# Fitting a minibinder to the ribonuclease P protein of Moraxella

A phenylalanine projects from a helix of the Moraxella ribonuclease P protein component, beside a hydrophobic stretch of sheet ringed by lysines. This is the site for our 69-residue minibinder. All structures and outcomes here are computed by a model, and real binding could differ.

Target: MVLIDEIIQALYHRQFTHLSIMTDPTFSFAKTKRLLAPCEFKAVFDNPVKKIHSTHFLLFVANTEYPHARLGLAITKKKLKKAVDRTQLKRHTREIFRLNQHDLPPVDCVLIVKSGAFVGTKQQKVDKDTAWATAKAELVDMFGKLSKLSHTSESVSKKSIVQNSLITISDKSATGDS

Starting binder: PLPGVPTREDFLEFMRFSFGLIRRMRRAGASEEETMSEAGTYMFAYSEIAEAAREEALEAQEAAEEQNQ

Predicted complex (target, then binder):
Amino acid sequence: MVLIDEIIQALYHRQFTHLSIMTDPTFSFAKTKRLLAPCEFKAVFDNPVKKIHSTHFLLFVANTEYPHARLGLAITKKKLKKAVDRTQLKRHTREIFRLNQHDLPPVDCVLIVKSGAFVGTKQQKVDKDTAWATAKAELVDMFGKLSKLSHTSESVSKKSIVQNSLITISDKSATGDS
Amino acid sequence: PLPGVPTREDFLEFMRFSFGLIRRMRRAGASEEETMSEAGTYMFAYSEIAEAAREEALEAQEAAEEQNQ
């Protein structure tokens, strides 16, 4: 307890910076580990290395130029009507990704919701604990399959990275000429 | 155009990709049914990604306008 307080005080007395993070950054979900622009989503979609399906989700995976995995989320109102459910799915997916990121190959992946039925339908009500247990189990399984890809992927990754880097992403700025 | 939402040009490039996928699969001996099922999966994913990007862009725009009031 005294040692923990001493560590906290030492960190607090350091000059505050934009990078002052009190947790282990290797286990955090930093912005550089997210797909930041829609053109990055398009690149993953156009040349996937693998598509991984579950009952309710689809994961598109492509090699990346970055030295680590990155995650994109495509969660629409049509698939999950309630904002609380969309927020909760984002939290669970990012948590599972964050905790597994050091076992993942250097890939870009996008999670897509095929069906929101795991939260229940008018015909079949589902309690919240069951709904999120279902979703988490599927997500853990999908990221587990992705991590196994790293055991065989070195030569494939190099070829895929070169192929992906040759794709020109047309994200043209609109100047109003029409 | 909303920031981050696929443009008309992006959609046309996607359609070119989809036609190329169909052509490559048929040349490799895939059935018409297998080919259309695979193309359908890509069209589904593109539609979901585009819709999610549109929804996020609109929400970000609305949040920025509320902070400026």

The binder's second helix lies across the site, while its first reaches that phenylalanine, target Phe45. Each design makes swaps in the parent sequence, meaning the best binder so far, and is compared with it.

## 1. Positions 14, 43, 56 and 59

Q: Binder Phe14 rests on target Phe45, Glu56 and Glu59 form salt bridges with target Lys90 and Lys77, and Met43 has no lasting contact. What do Phe14Asn, Met43Arg, Glu56Gly and Glu59Asp do?

A: The modelled interface deteriorates sharply, leaving no reliable placement. Losing an aromatic contact and a charge pair may both matter, and glycine tends to loosen helices.

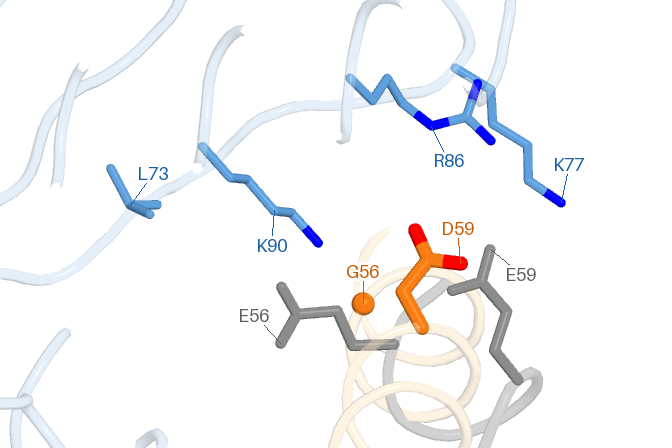
Glu56Gly and Glu59Asp overlaid on the parent's pose near target Lys77 and Lys90, with old side chains gray, new ones orange and target residues blue. These views use one predicted model apiece and draw its polar contacts as dashes; the discussion ignores those that don't recur across predictions.

## 2. Positions 17, 38, 43 and 49

Q: Binder Ile49 nestles among target Phe41, Phe45, Val110 and Ile112. Glu38 pairs with target Lys51, and Phe17 grazes target Asp46. How about Phe17Val, Glu38Leu, Met43Gln and Ile49Phe?

A: This is expected to be a much weaker binder, with no dependable pose. A ring may crowd the pocket at 49, and leucine cannot form a salt bridge.

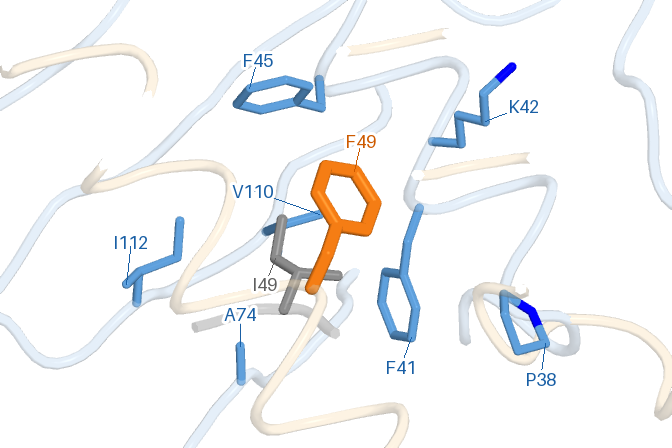
Ile49Phe overlaid on the parent's pose, among target Phe41, Phe45, Val110 and Ile112.

## 3. Positions 17, 21 and 42

Q: Binder Phe17 skims target Asp46, Leu21 has no regular partner, and Tyr42 lies against target Pro48, Lys51 and Phe60. What follows from Phe17Arg, Leu21Arg and Tyr42Phe?

A: The modelled interface improves, and this becomes the parent sequence. The binder shifts, Arg17 forms a salt bridge with target Asp46, Arg21 brushes target Phe45, and Phe42 adds that same ring to its contacts. Charge pairing and fuller hydrophobic packing plausibly help, though no swap is tested alone.

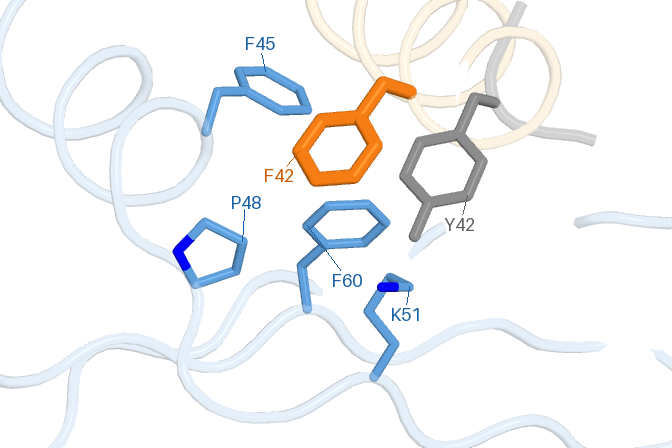
Tyr42Phe beside target Phe45, Pro48, Lys51 and Phe60.

## 4. Positions 4, 17, 42 and 52

Q: Binder Gly4, in a loop, grazes target Pro38, and Ala52 sits on target Ala74. Arg17 and Phe42 make the contacts just described. What of Gly4Asp, Arg17Tyr, Phe42Leu and Ala52Thr?

A: Predicted binding is far weaker, and the placement becomes uncertain. Tyrosine gives up the charge pair, leucine offers less surface than a ring, and threonine may crowd target Ala74. Any could contribute.

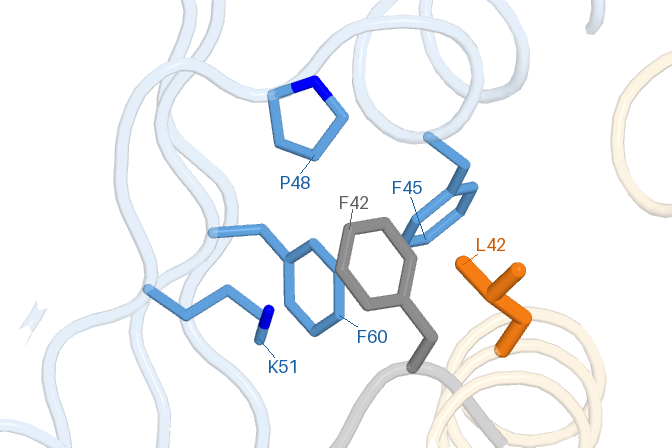
Phe42Leu beside target Phe45, Pro48, Lys51 and Phe60.

## 5. Positions 10, 17, 44 and 48

Q: Binder Phe44 lies on target Leu58, Lys79, Ile112 and Lys114. Glu48 hydrogen-bonds to target Thr76 and pairs with target Lys79, while Asp10 currently has no firm partner. How do Asp10Met, Arg17Tyr, Phe44Glu and Glu48Trp fare?

A: The modelled interface deteriorates badly, with no trustworthy pose. The swaps put charge on a greasy patch and a bulky ring at a polar spot, both likely mismatches.

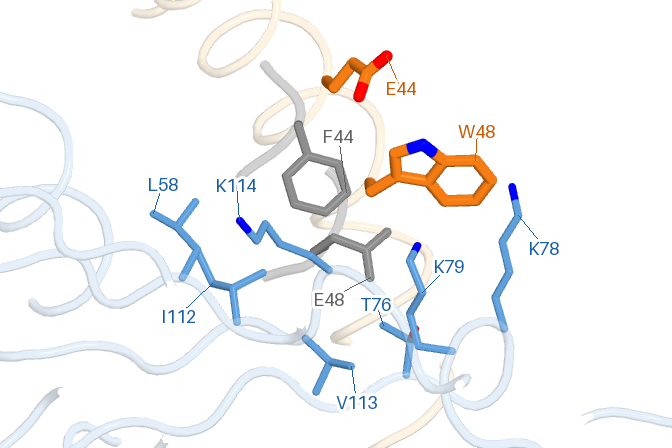
Phe44Glu and Glu48Trp overlaid on the parent's pose, near target Leu58, Thr76, Lys79 and Ile112.

## 6. Position 44

Q: Binder Phe44 spans target Leu58, Ile112 and two lysines. What happens with Phe44Ile alone?

A: A much weaker binder is expected, one the model cannot place with confidence. Hydrophobicity alone seems insufficient: the shorter, branched isoleucine probably cannot cover what the flat ring does.

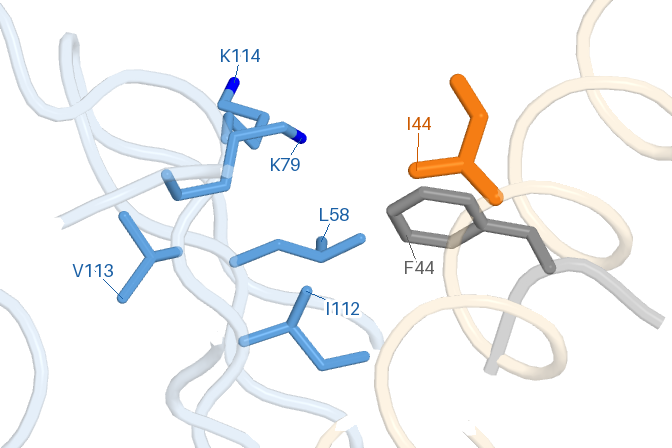
Phe44Ile beside target Leu58, Lys79, Ile112 and Lys114.

## 7. Positions 21, 38, 44 and 45

Q: Binder Ala45 tucks against target Phe45 and Phe60, Arg21 brushes target Phe45, and Glu38 pairs with target Lys51. What if Arg21Leu, Glu38Asn and Ala45Leu accompany Phe44Ile?

A: Again the modelled interface deteriorates greatly and the pose is unresolved. Phe44Ile does this by itself, so we learn little about the others.

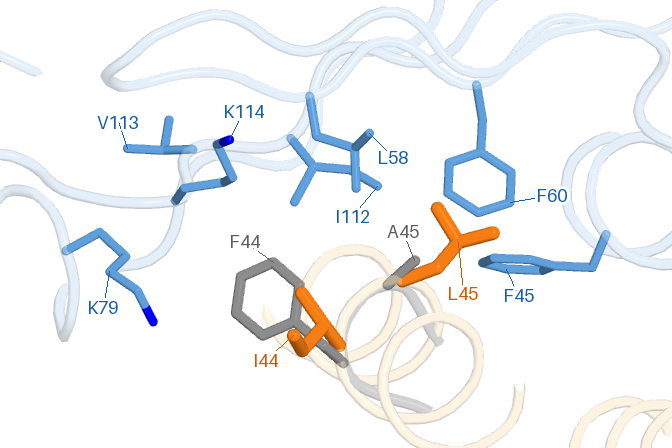
Ala45Leu and Phe44Ile overlaid on the parent's pose, near target Phe45, Leu58, Phe60 and Ile112.

## 8. Position 55

Q: Binder Glu55 touches target Thr76 and Lys77, hydrogen-bonding to that lysine's backbone. What does Glu55Asp do?

A: The result is expected to be a stronger binder and becomes the parent sequence. The pose shifts, and Asp55 keeps both interactions with target Lys77 while leaving Thr76. A shorter side chain may hold the backbone bond with less freedom to lose, though the contacts alone do not explain the gain.

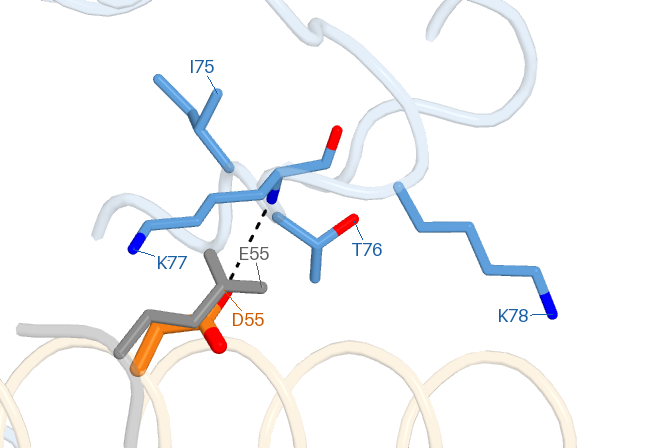
Glu55Asp beside target Thr76 and Lys77.

## 9. Positions 17, 44, 51 and 56

Q: Binder Arg17 pairs with target Asp46, Phe44 covers target Leu58, Ile112 and Lys114, Glu51 touches target Thr76, and Glu56 skims target Leu73 and Lys90. What about Arg17Tyr, Phe44Trp, Glu51Phe and Glu56Gln?

A: Expected binding drops steeply, with no convincing placement. Tryptophan may be too large at 44, but the loss of Arg17's charge could equally be responsible.

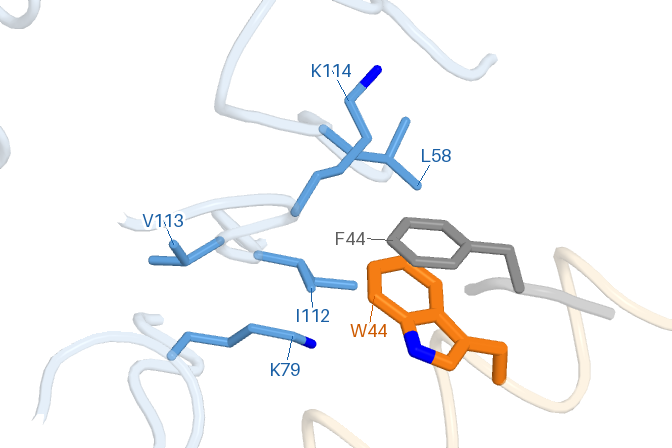
Phe44Trp beside target Leu58, Ile112 and Lys114.

## 10. Position 51

Q: Binder Glu51 leans on target Thr76. Does Glu51Gln make a difference?

A: The modelled interface holds about level, so the parent stays. Gln51 keeps the contact, although the pose shifts and binder Phe42 leaves target Lys51. The charge appears dispensable, which fits a residue with no salt bridge.

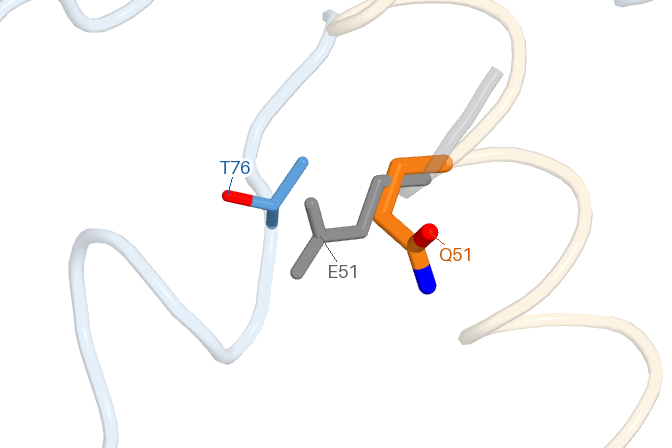
Glu51Gln beside target Thr76, with the parent overlaid on the new pose.

## 11. Positions 21, 45, 49 and 55

Q: Binder Ala45 and Ile49 face the hydrophobic center around target Phe45, which Arg21 grazes, and Asp55 bonds to target Lys77's backbone. How do Arg21Tyr, Ala45Trp, Ile49Tyr and Asp55Gln turn out?

A: The design is expected to be a far weaker binder, without a settled pose. Two large rings in closely packed positions probably push the helix away, though the other swaps may share the blame.

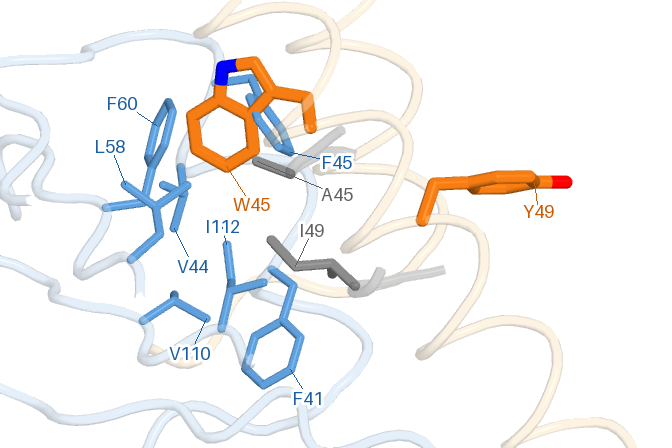
Ala45Trp and Ile49Tyr overlaid on the parent's pose, near target Phe41, Phe45, Phe60 and Val110.

## 12. Positions 37, 51 and 59

Q: Binder Ser37 has no consistent target contact, Glu51 touches target Thr76, and Glu59 both leans on and pairs with target Lys77. What comes of Ser37Met, Glu51Gln and Glu59Asp?

A: Predicted binding is essentially unchanged, and the parent remains. Met37 finds no partner, Gln51 still touches target Thr76, and Asp59 retains the salt bridge, so the important chemistry seems preserved.

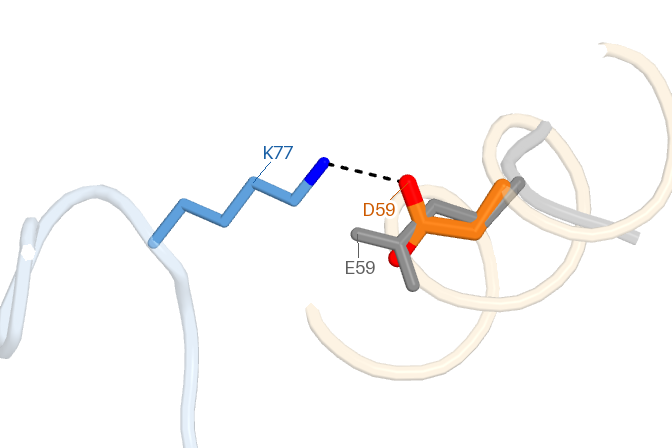
Glu59Asp beside target Lys77, with the parent overlaid on the new pose.

## 13. Position 59

Q: With binder Glu59 paired to target Lys77, what does Glu59Asp do alone?

A: The modelled interface stays much the same, and the swap is not kept. Asp59 loses the packing but keeps the salt bridge, suggesting that charge matters more than length. This swap is therefore an unlikely culprit in design 1.

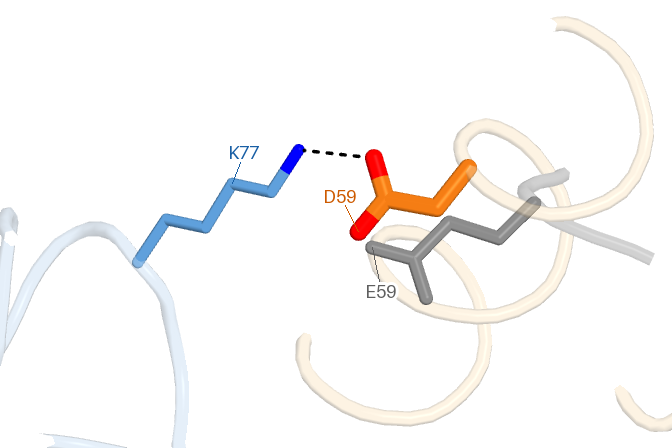
Glu59Asp beside target Lys77.

## 14. Positions 42, 46 and 51

Q: Binder Phe42 and Tyr46 both press on target Phe45, and Glu51 meets target Thr76. What is the effect of Phe42Lys, Tyr46Arg and Glu51Arg?

A: The modelled interface deteriorates severely, and no pose is credible. Two aromatic contacts are traded away, and three positive side chains approach a lysine-rich surface that probably repels them.

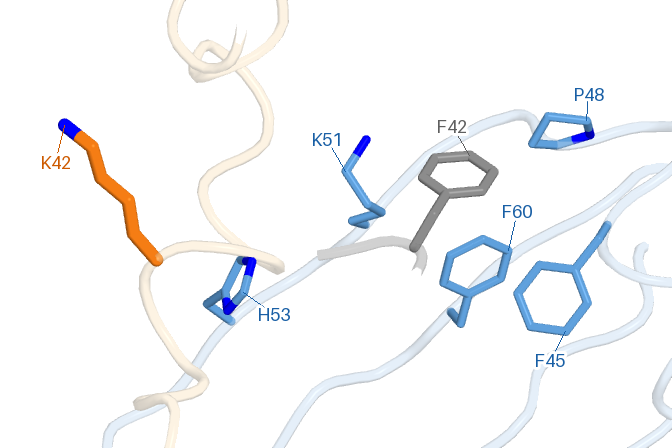
Phe42Lys overlaid on the parent's pose, near target Phe45, Pro48, Lys51 and Phe60.

## 15. Positions 18, 35, 46 and 51

Q: Binder Ser18 and Thr35 lack stable target contacts, Tyr46 rests on target Phe45, and Glu51 on target Thr76. What do Ser18Leu, Thr35Ile, Tyr46Phe and Glu51Gln bring?

A: A stronger binder is expected, and all four swaps enter the parent sequence. Phe46 and Gln51 keep the same partners, while Leu18 and Ile35 gain none, so contacts do not explain it. Glu51Gln was neutral alone. The others might firm up the binder's own fold or better suit the hydrophobic patch.

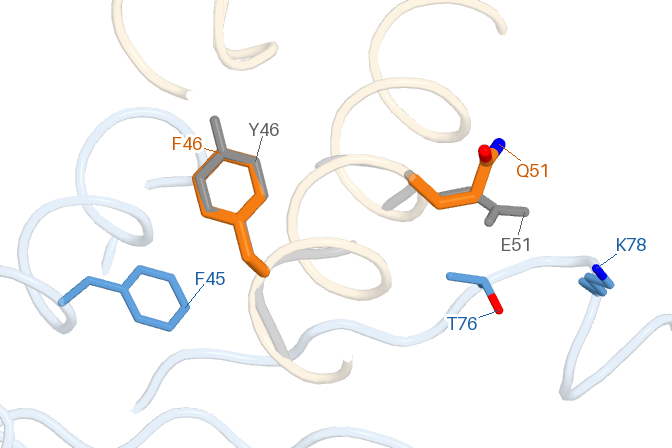
Tyr46Phe and Glu51Gln near target Phe45 and Thr76.

## 16. Positions 14, 17 and 59

Q: Binder Phe14 contacts target Phe45, Arg17 pairs with target Asp46, and Glu59 now bridges target Lys77 and Arg86. How about Phe14Glu, Arg17Lys and Glu59Phe?

A: Predicted binding weakens dramatically, leaving the placement in doubt. Lysine keeps the charge at 17, so the likelier causes are an acid facing a ring and a ring facing two positive charges.

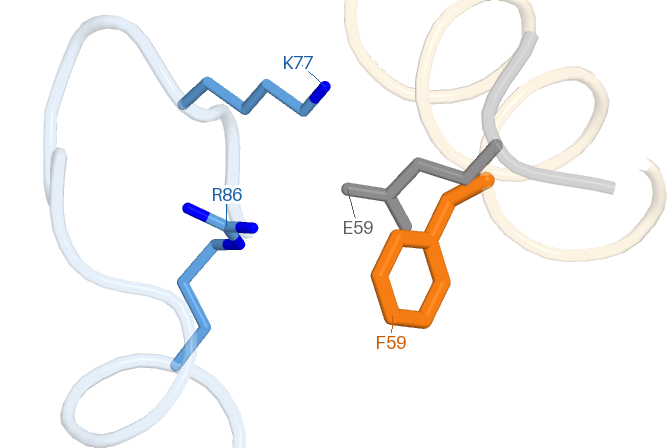
Glu59Phe overlaid on the parent's pose, near target Lys77 and Arg86.

## 17. Position 48

Q: Binder Glu48 hydrogen-bonds to target Thr76, pairs with target Lys79 and touches target Ile112. What does Glu48Lys do?

A: The modelled interface deteriorates greatly. Lys48 still lies against target Lys79 and Ile112, but both polar bonds vanish, and like charges presumably repel. Elsewhere, binder Asp10 and Phe44 lose target Lys42 and Leu58 respectively. New contacts, from binder Thr41 to target Phe60 and binder Ile49 to target Ala74, do not compensate.

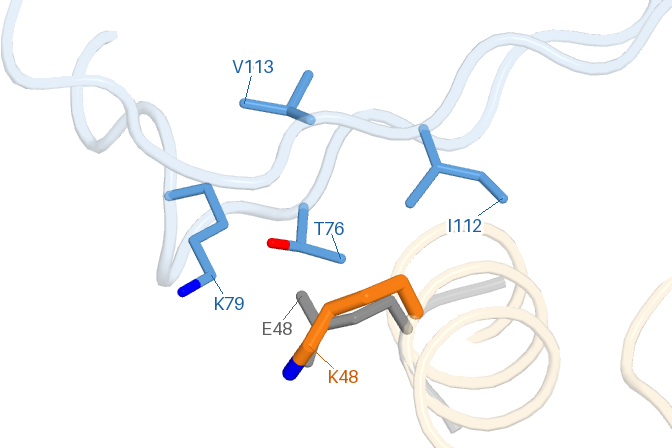
Glu48Lys near target Thr76, Lys79 and Ile112, with the parent overlaid on the new pose.

## What this target asks of a binder

Design 15 is the best overall and is expected to be a much stronger binder than the start. It carries Phe17Arg, Ser18Leu, Leu21Arg, Thr35Ile, Tyr42Phe, Tyr46Phe, Glu51Gln and Glu55Asp.

Final binder: PLPGVPTREDFLEFMRRLFGRIRRMRRAGASEEEIMSEAGTFMFAFSEIAQAARDEALEAQEAAEEQNQ

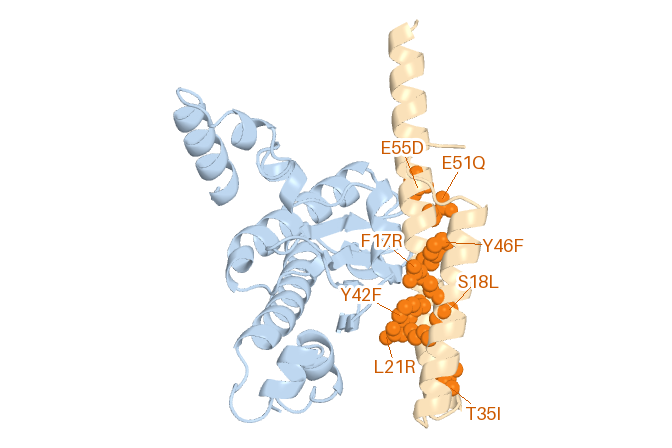
The final complex, with the target pale blue, the binder pale orange and side chains that differ from the start as orange spheres.

The predictions favor a closely fitted hydrophobic center. Binder Phe14, Phe42 and Phe46 surround target Phe45, with small Ala45 and aliphatic Ile49 alongside and Ala52 on target Ala74. Binder Phe44 covers target Leu58 and Ile112, where isoleucine is a poor substitute.

Around the rim, they favor complementary polar groups: binder Glu48 for target Thr76 and Lys79, Asp55 for target Lys77's backbone, and Arg17 for target Asp46. Binder acids at 10, 38, 56 and 59 meet target Lys42, Lys51, Lys90 and Lys77 respectively. Position 59 accepts either acid, and 51 accepts glutamate or glutamine.

The models argue against lysine at binder position 48. Less certainly, since these swaps came in groups, they also disfavor extra bulk at 45 and 49 and charged replacements for the aromatic residues.